A patch of protein surface that mixes acidic and basic side chains with exposed hydrocarbon poses a double problem: a binder has to suit the charges and cover the oily groups, without stranding polar atoms away from water. Here the surface belongs to an AMP-binding enzyme from Burkholderiales, possibly a single domain of it, and the binder is a nanobody.

Target sequence: SNIYPREVEEKVLAHPAIAEAVVLGVPDPVWGEVGVMVCVLRPGETLEEEALLAWLGSRMARYKLPRQVFFWDALPRSGYGKITKKLVREALRERGCLAPA

Starting nanobody: EVQLVESGGGLVQAGGSLRLSCAASGSTSRFSYRRWYRQAPGKQRELVASIDRYGDTAYVDSVKGRFTISRDNAENTLYLQMNSLKPEDTAVYYCWDQVSGRNSEPYWGQGTQVTVSS

Computed backbone of the complex, before any changes:
């Protein structure tokens, strides 16, 4: 697998415009698994996907970069207030963000 | 709003070739993740080929070596070169694109019919 969630999350959270980020793998018929990143920007910030990926690309190898990036207003949380990859995956599916199998 | 229009489909004999195009119109956008799908009568829509934002390509086994996905980012156009066509390639072919930005919903084209006669 070419999915490096922890490393990518740690790097992207160093970006001054990023408040929260989750990286997860999503099954794919031809790639096996693709990396998807969901980011929440800090209030008042703007950031284009291409600018973020260029910034990350200067800080890590290209093959580790996610293939899809989304910017949401908030990440879903459990009843205990925690962000989990299961909740984020469910939210991606509900929003139609995942490529059809 | 981005609109995707496929073209290049048609009727071709087995062994022949076709080149499909998917032109994007509307606001200028950078596509992050692009794919071709196809749907044969009575079947589920299936993935054919993918090209990511970095230019890396991948194919389902049934088309490897016969189909080539490519793009022209300056023209906002996605291509599928289909060689050595077989009757089982008969389907409506759809492009699918994920556009960068806060609008996270992907776009589908309306499809172009490919018919391969024996």
């Amino acid at each position: 697998s070419n999915i490096y969630p922890r490393e990518v999350e740690e790097k992207v959270l160093a970006h001054p415009a990023i408040a929260e980020a989750v990286v997860l793998g999503v099954p794919d018929p031809v790639w096996g698994e693709v990396g998807v990143m969901v980011c929440v920007l800090r209030p008042g910030e703007t950031l284009e996907e291409e600018a973020l990926l260029a910034w990350l690309g200067s800080r890590m190898a290209r093959y580790k970069l996610p293939r899809q990036v989304f910017f949401w207003d908030a990440l879903p949380r459990s009843g205990y207030g925690k962000i989990t990859k299961k909740l984020v995956r469910e939210a991606l599916r509900e929003r139609g963000c995942l490529a059809p199998a | 709003e981005v609109q995707l229009v496929e073209s290049g489909g048609g009727l071709v004999q087995a062994g022949g070739s076709l080149r499909l195009s998917c032109a994007a119109s509307g606001s200028t956008s950078r596509f992050s993740y692009r794919r071709w799908y196809r749907q044969a009568p009575g079947k589920q829509r299936e993935l054919v080929a993918s090209i990511d934002r970095y230019g890396d390509t991948a194919y389902v086994d049934s088309v490897k070596g016969r189909f080539t996905i490519s793009r022209d980012n300056a023209e906002n156009t996605l291509y599928l070169q289909m060689n050595s066509l077989k009757p089982e390639d008969t389907a409506v072919y759809y492009c699918w694109d994920q556009v960068s930005g806060r609008n996270s919903e992907p776009y589908w084209g309306q499809g172009t019919q490919v018919t391969v006669s024996s």

Residues are numbered sequentially along each chain, not by an antibody scheme. All structures and shifts in binding described here are computational predictions, not observations. Each step is built on, and compared with, the best design so far, called the reference.

The first step is A58T, in the nanobody's CDR2, and its predicted effect on binding is negative. Ala58 rests against the target's Val30 and Trp31, and threonine reaches the same residues. It thus brings a branch and a hydroxyl without finding a new partner, which may be a poor fit for a snug, nonpolar spot. The change is dropped.

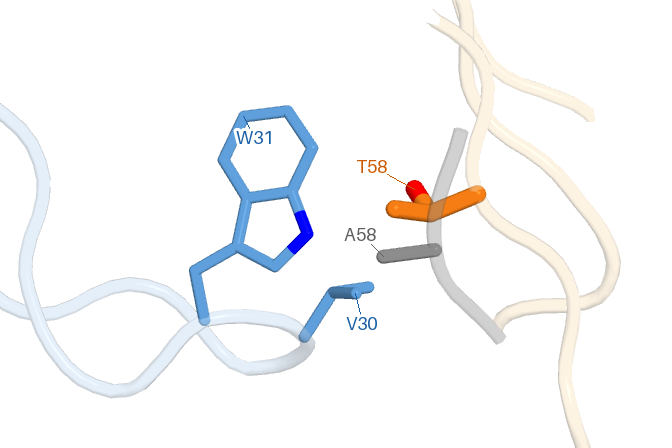
A58T beside the target's Val30 and Trp31, with the old side chain gray, the new one orange and target residues blue. Dashes in these pictures mark polar contacts in a single prediction; the text follows the consensus of the predictions, so the two can differ.

The next step combines S32H, R35P, S50L and A58R, which seem, in the model, to hurt binding badly. His32 gains contact with the target's Arg67 and Gln68, Leu50 trades the target's Trp31 for Val30, and Arg58 keeps alanine's neighbours. Pro35, however, gives up arginine's salt bridge to target Asp28 and its hydrogen bond to the backbone of target Pro100. That is a plausible cost, though the changes cannot be separated. None is kept.

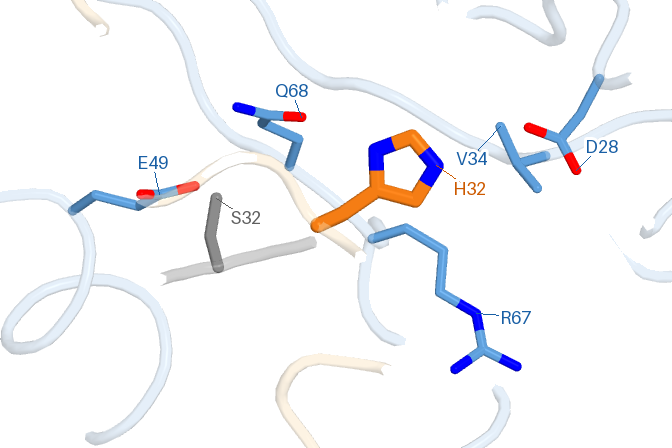
S32H with the target's Asp28, Val34, Glu49, Arg67 and Gln68.

What D56G and R102K produce together is weaker predicted binding. In CDR2, glycine loses Asp56's salt bridge to target Arg62 and its contact with target Trp31, and the binder's Tyr54 loosens nearby. In CDR3, lysine only grazes target Asp73, with which Arg102 forms a salt bridge. Either lost charge pair could contribute, and the reference stands.

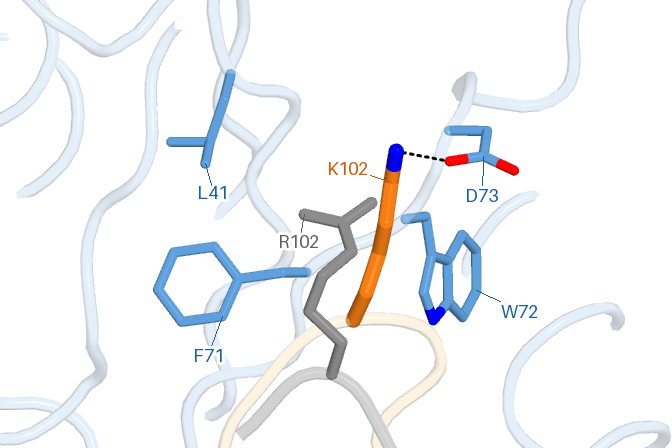
R102K near the target's Leu41, Phe71, Trp72 and Asp73.

Incorporating D52P is expected to reduce affinity sharply. Asp52 of CDR2 lies against target Arg67 and pairs with its charge. Proline removes the carboxylate and constrains the backbone, and either could explain why the variant cannot be placed reliably on the target. Aspartate stays.

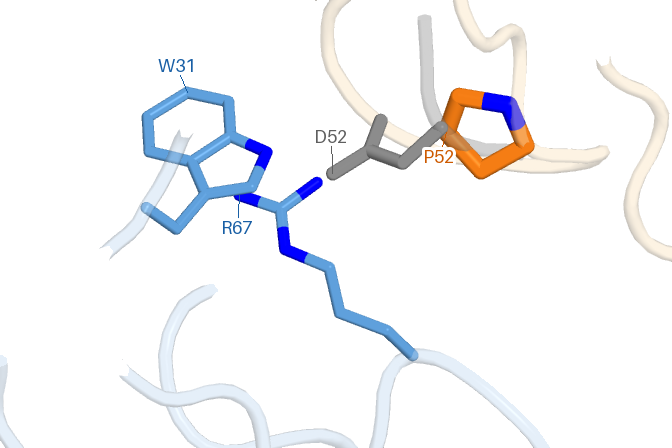
D52P with the target's Trp31 and Arg67.

A variant carrying R30Y, S50P, R102D and S104F is predicted to be a far worse binder than the reference. The original residues meet the target's Glu50, Trp31, Asp73 and Phe70, respectively, but the new complex is too uncertain to read. Proline may distort the nanobody's strand at position 50, and Asp102 could repel its acidic neighbour. These remain guesses, and the set is discarded.

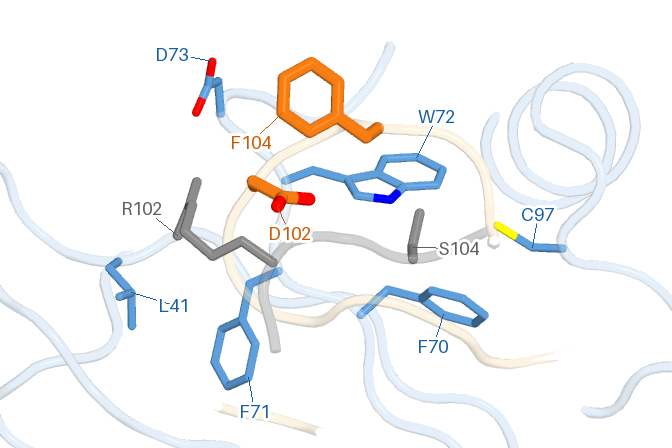
R102D and S104F with target residues including Phe70, Phe71, Asp73 and Cys97.

For S32T with Y33F, both in CDR1, the computed call is improved binding. Thr32, like the serine, has only a glancing contact with the target. Tyr33 hydrogen-bonds to the target's Asp28 and Trp31, whereas phenylalanine nestles against Trp31 and Val34 and retains the contact with Gln68. The pocket may suit a plain ring better, since a buried hydroxyl must repay the cost of leaving water. The pair is carried forward as the new reference.

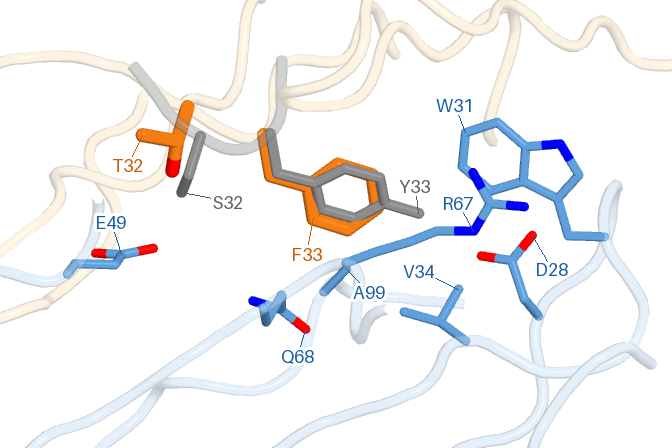
Y33F and S32T among target residues including Asp28, Trp31, Val34 and Gln68.

The predicted effect of V99T, R102Y, S104P and P106Q, all in CDR3, is positive. Thr99 just reaches target Phe70, and Pro104 keeps serine's contact with that ring. Arg102 only skims the target in this reference, while tyrosine lies against the target's Leu41, Leu47 and Phe71 and hydrogen-bonds to the Leu47 backbone. Gln106 replaces proline's contact with target Gly96 by hydrogen bonds to the backbone of Gly96 and Leu98. The binder's Arg53 also engages more fully. No single change can claim the gain, and all four enter the reference.

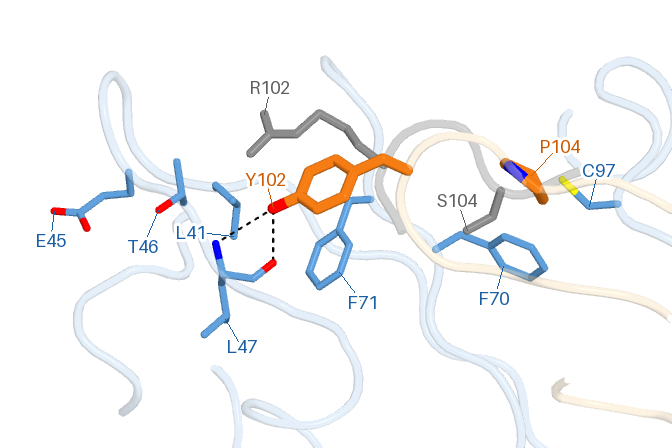
R102Y and S104P with target residues including Leu41, Leu47, Phe70 and Phe71.

The CDR2 changes S50G, R53E, D56N and Y59F appear to hurt modelled binding severely. Arg53 forms salt bridges with the target's Glu49 and Glu50 and a hydrogen bond to its Arg67 backbone. Glutamate holds none of these, presumably repelled by the acidic pair. Asn56 also forfeits the salt bridge to target Arg62, Gly50 draws back from target Trp31, and position 59 stays marginal. Lost charge pairing is the likeliest cause, and the reference is retained.

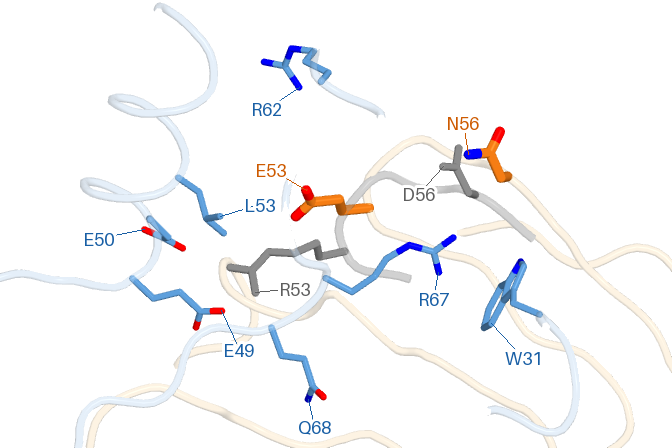
R53E and D56N with target residues including Trp31, Glu49, Glu50 and Arg62.

What R30D and G101V produce is much weaker predicted binding. Position 30 of CDR1 has no stable contact before or after. Gly101 of CDR3 hydrogen-bonds, backbone to backbone, with the target's Val69 and Phe71, much as neighbouring strands do in a sheet. Valine touches these residues and target Glu49 but loses the bonds, suggesting that its side chain pushes the backbones apart. Neither change survives.

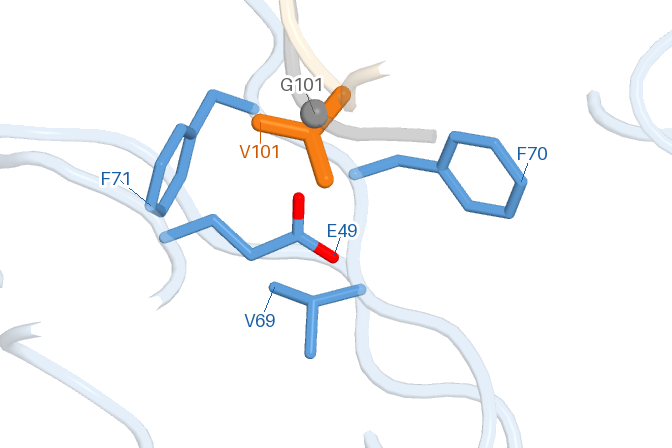
G101V against the target's Glu49, Val69, Phe70 and Phe71.

Incorporating I51Y, D56Y, A58Y and G101D is expected to lower affinity greatly. Tyr51 makes no lasting contact, Tyr56 swaps the salt bridge to target Arg62 for contact with Trp31 and Arg67, and Tyr58 keeps target Val30 but loses Trp31. Asp101 preserves the backbone bonds, yet sets its negative charge near target Glu48. Repulsion, lost pairing and bulk could all contribute, so this step cannot convict any one change. All are dropped.

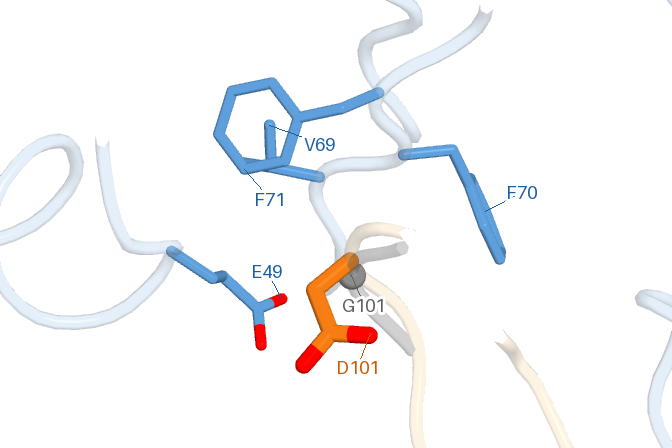
G101D beside the target's Glu49, Val69, Phe70 and Phe71.

With A58K and Q106D, the nanobody is a worse predicted binder than the reference. Lys58 still meets the target's Val30 and Trp31, but brings a charge to nonpolar neighbours. Asp106 is shorter than glutamine and lacks its amide donor, and the hydrogen bonds to the backbone of target Gly96 and Leu98 disappear. Both are plausible penalties, and the reference holds.

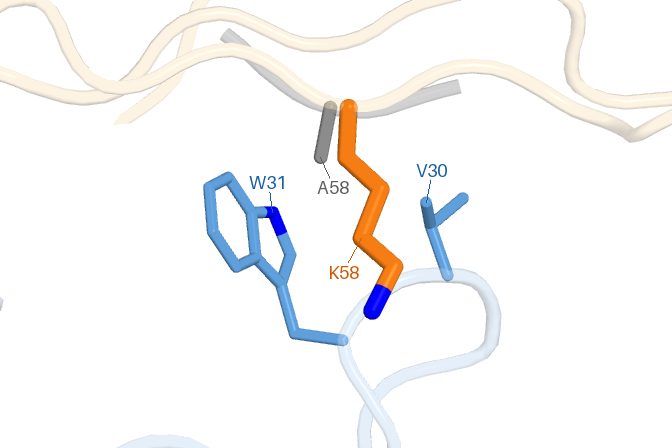
A58K next to the target's Val30 and Trp31.

For I51M, R53D, Y59F and G101I, the computed call is greatly weakened binding. No dependable arrangement of the complex emerges, so only the old contacts offer clues. The binder's Ile51 and Tyr59 are peripheral, whereas Arg53 pairs with the target's glutamates and Gly101 with its strand. An acid at the former and a branched side chain at the latter echo earlier setbacks. The set is rejected.

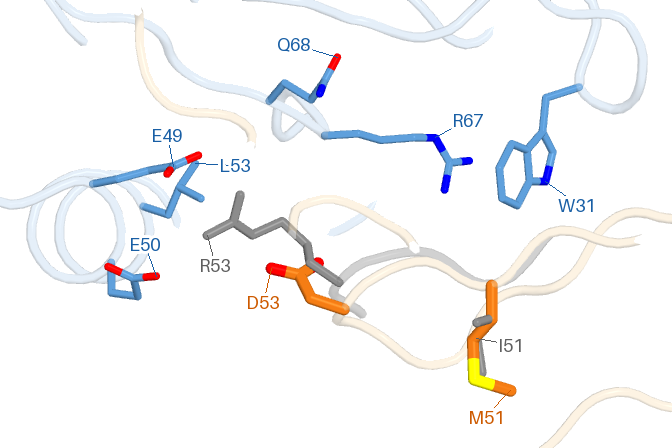
R53D and I51M, laid onto the earlier design's pose, with target residues including Trp31, Glu49, Glu50 and Arg67.

The predicted effect of W96Y and Y102S, in CDR3, is about neutral. Tyr96 covers the target's Ala99 and Pro100 as tryptophan does. Ser102 gives up tyrosine's contacts with target Leu41 and Leu47 and only brushes Phe71. New contacts from the binder's Ser100 may compensate, or the ring at 102 may be worth less than it looks. With no gain, the reference stays.

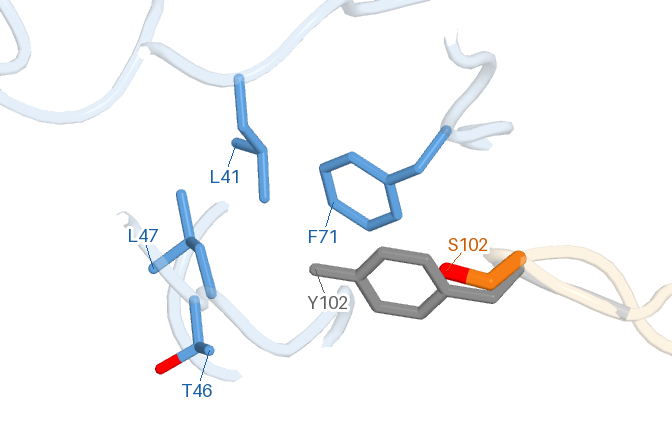
Y102S near the target's Leu41, Thr46, Leu47 and Phe71.

T32S, which restores the starting residue in CDR1, seems to help binding in the model. Threonine only skirts target Gln68, while serine settles against it and forms a hydrogen bond, perhaps because shedding a methyl group allows a closer approach. The binder's Ser100 and Gly101 gain contacts too. This becomes the reference, and it suggests that Y33F drove the earlier paired improvement.

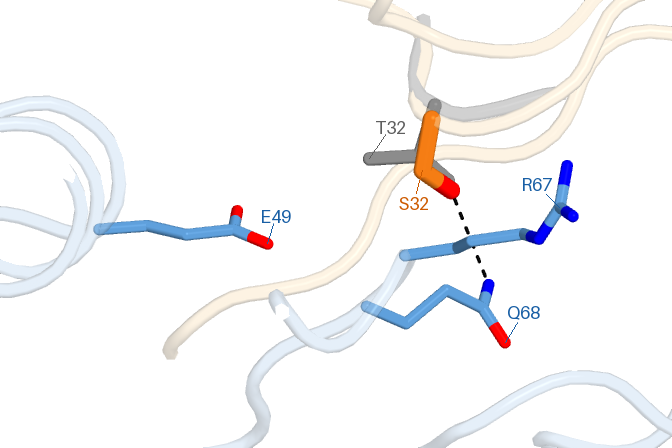
T32S with the target's Glu49, Arg67 and Gln68.

What A58W and P104I produce is weaker computed binding. Ile104 keeps the contact with target Phe70 and adds Cys97. Trp58 touches target Val30 but not Trp31, and the framework residues Tyr37 and Leu47 of the binder lose their hold on the target's Pro100 and Val30, respectively. Bulk at 58 may shift the whole fit, consistent with the other replacements there, although Ile104 may share the blame. Both are dropped.

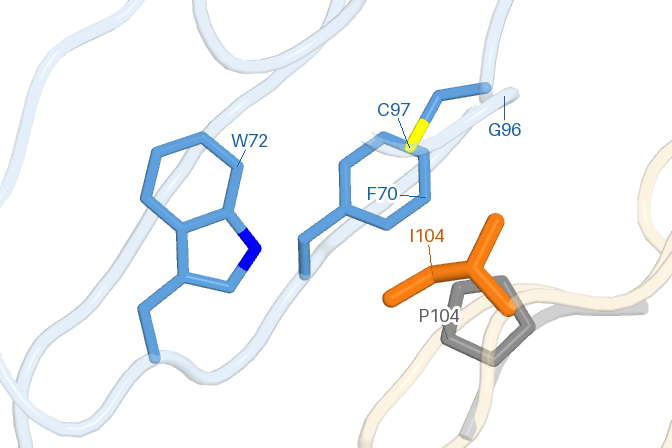
P104I with the target's Phe70, Trp72, Gly96 and Cys97.

Incorporating Y102W is expected to leave affinity about the same. Tryptophan keeps the contacts with target Leu41 and Phe71 and the hydrogen bond to the Leu47 backbone, though it no longer lies against that leucine. The larger ring apparently adds nothing useful, and tyrosine remains.

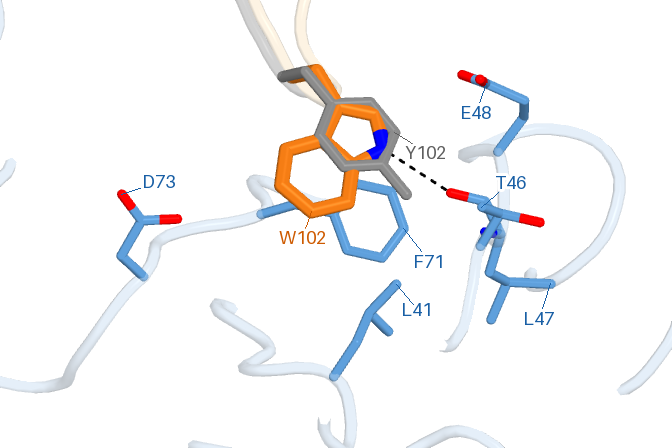
Y102W among target residues including Leu41, Leu47 and Phe71.

The variant with Y59M and Y102E is predicted to bind about as well as the reference. Position 59 stays at the fringe of target Val30. Glu102 loses the ring's contacts and hydrogen bond, while the binder's Arg30 gains a salt bridge to target Glu50. Compensation is possible, but together with the serine and tryptophan results this suggests that position 102 is tolerant. The reference is unchanged.

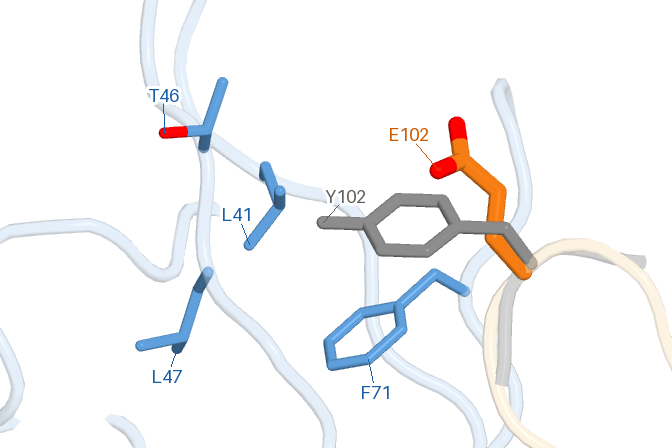
Y102E near the target's Leu41, Thr46, Leu47 and Phe71.

The best design overall is therefore the one reached with T32S. It differs from the start by Y33F, V99T, R102Y, S104P and P106Q, and is predicted to bind far better, with a confidently modelled interface.

Final nanobody: EVQLVESGGGLVQAGGSLRLSCAASGSTSRFSFRRWYRQAPGKQRELVASIDRYGDTAYVDSVKGRFTISRDNAENTLYLQMNSLKPEDTAVYYCWDQTSGYNPEQYWGQGTQVTVSS

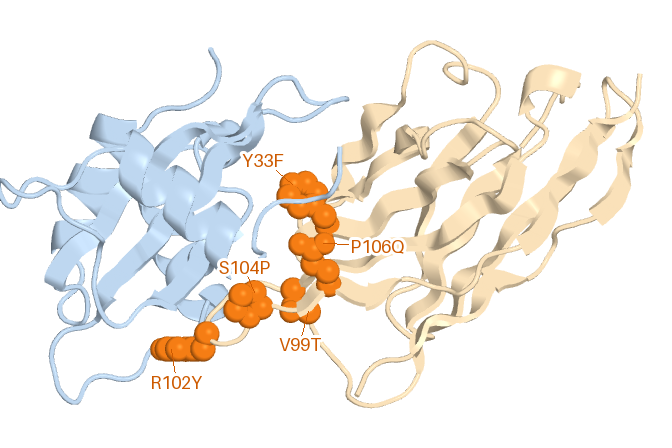
The whole final complex, with the target pale blue, the binder pale orange and side chains that differ from the start as orange spheres.

For this target, the predictions favor a CDR2 that complements the local charges: Asp52 for the target's Arg67, Arg53 for its Glu49 and Glu50, and Asp56 for its Arg62. In CDR1 they favor Arg35 opposite target Asp28, a small serine at 32 beside target Gln68, and phenylalanine at 33 near target Val34. Position 58 does best as alanine against the target's Val30 and Trp31.

In CDR3, they favor glycine at 101 for backbone pairing with the target's strand, glutamine at 106 to donate hydrogen bonds to its backbone, and an aromatic ring at 96 over target Pro100. Pro104 sits against target Phe70, while position 102 accepts varied side chains despite tyrosine's contacts. The things to avoid are proline at 52, larger residues at 58 and, on the less direct evidence of combined changes, acids at 53, side chains at 101, loss of the charge at 56, and proline at 35 or 50.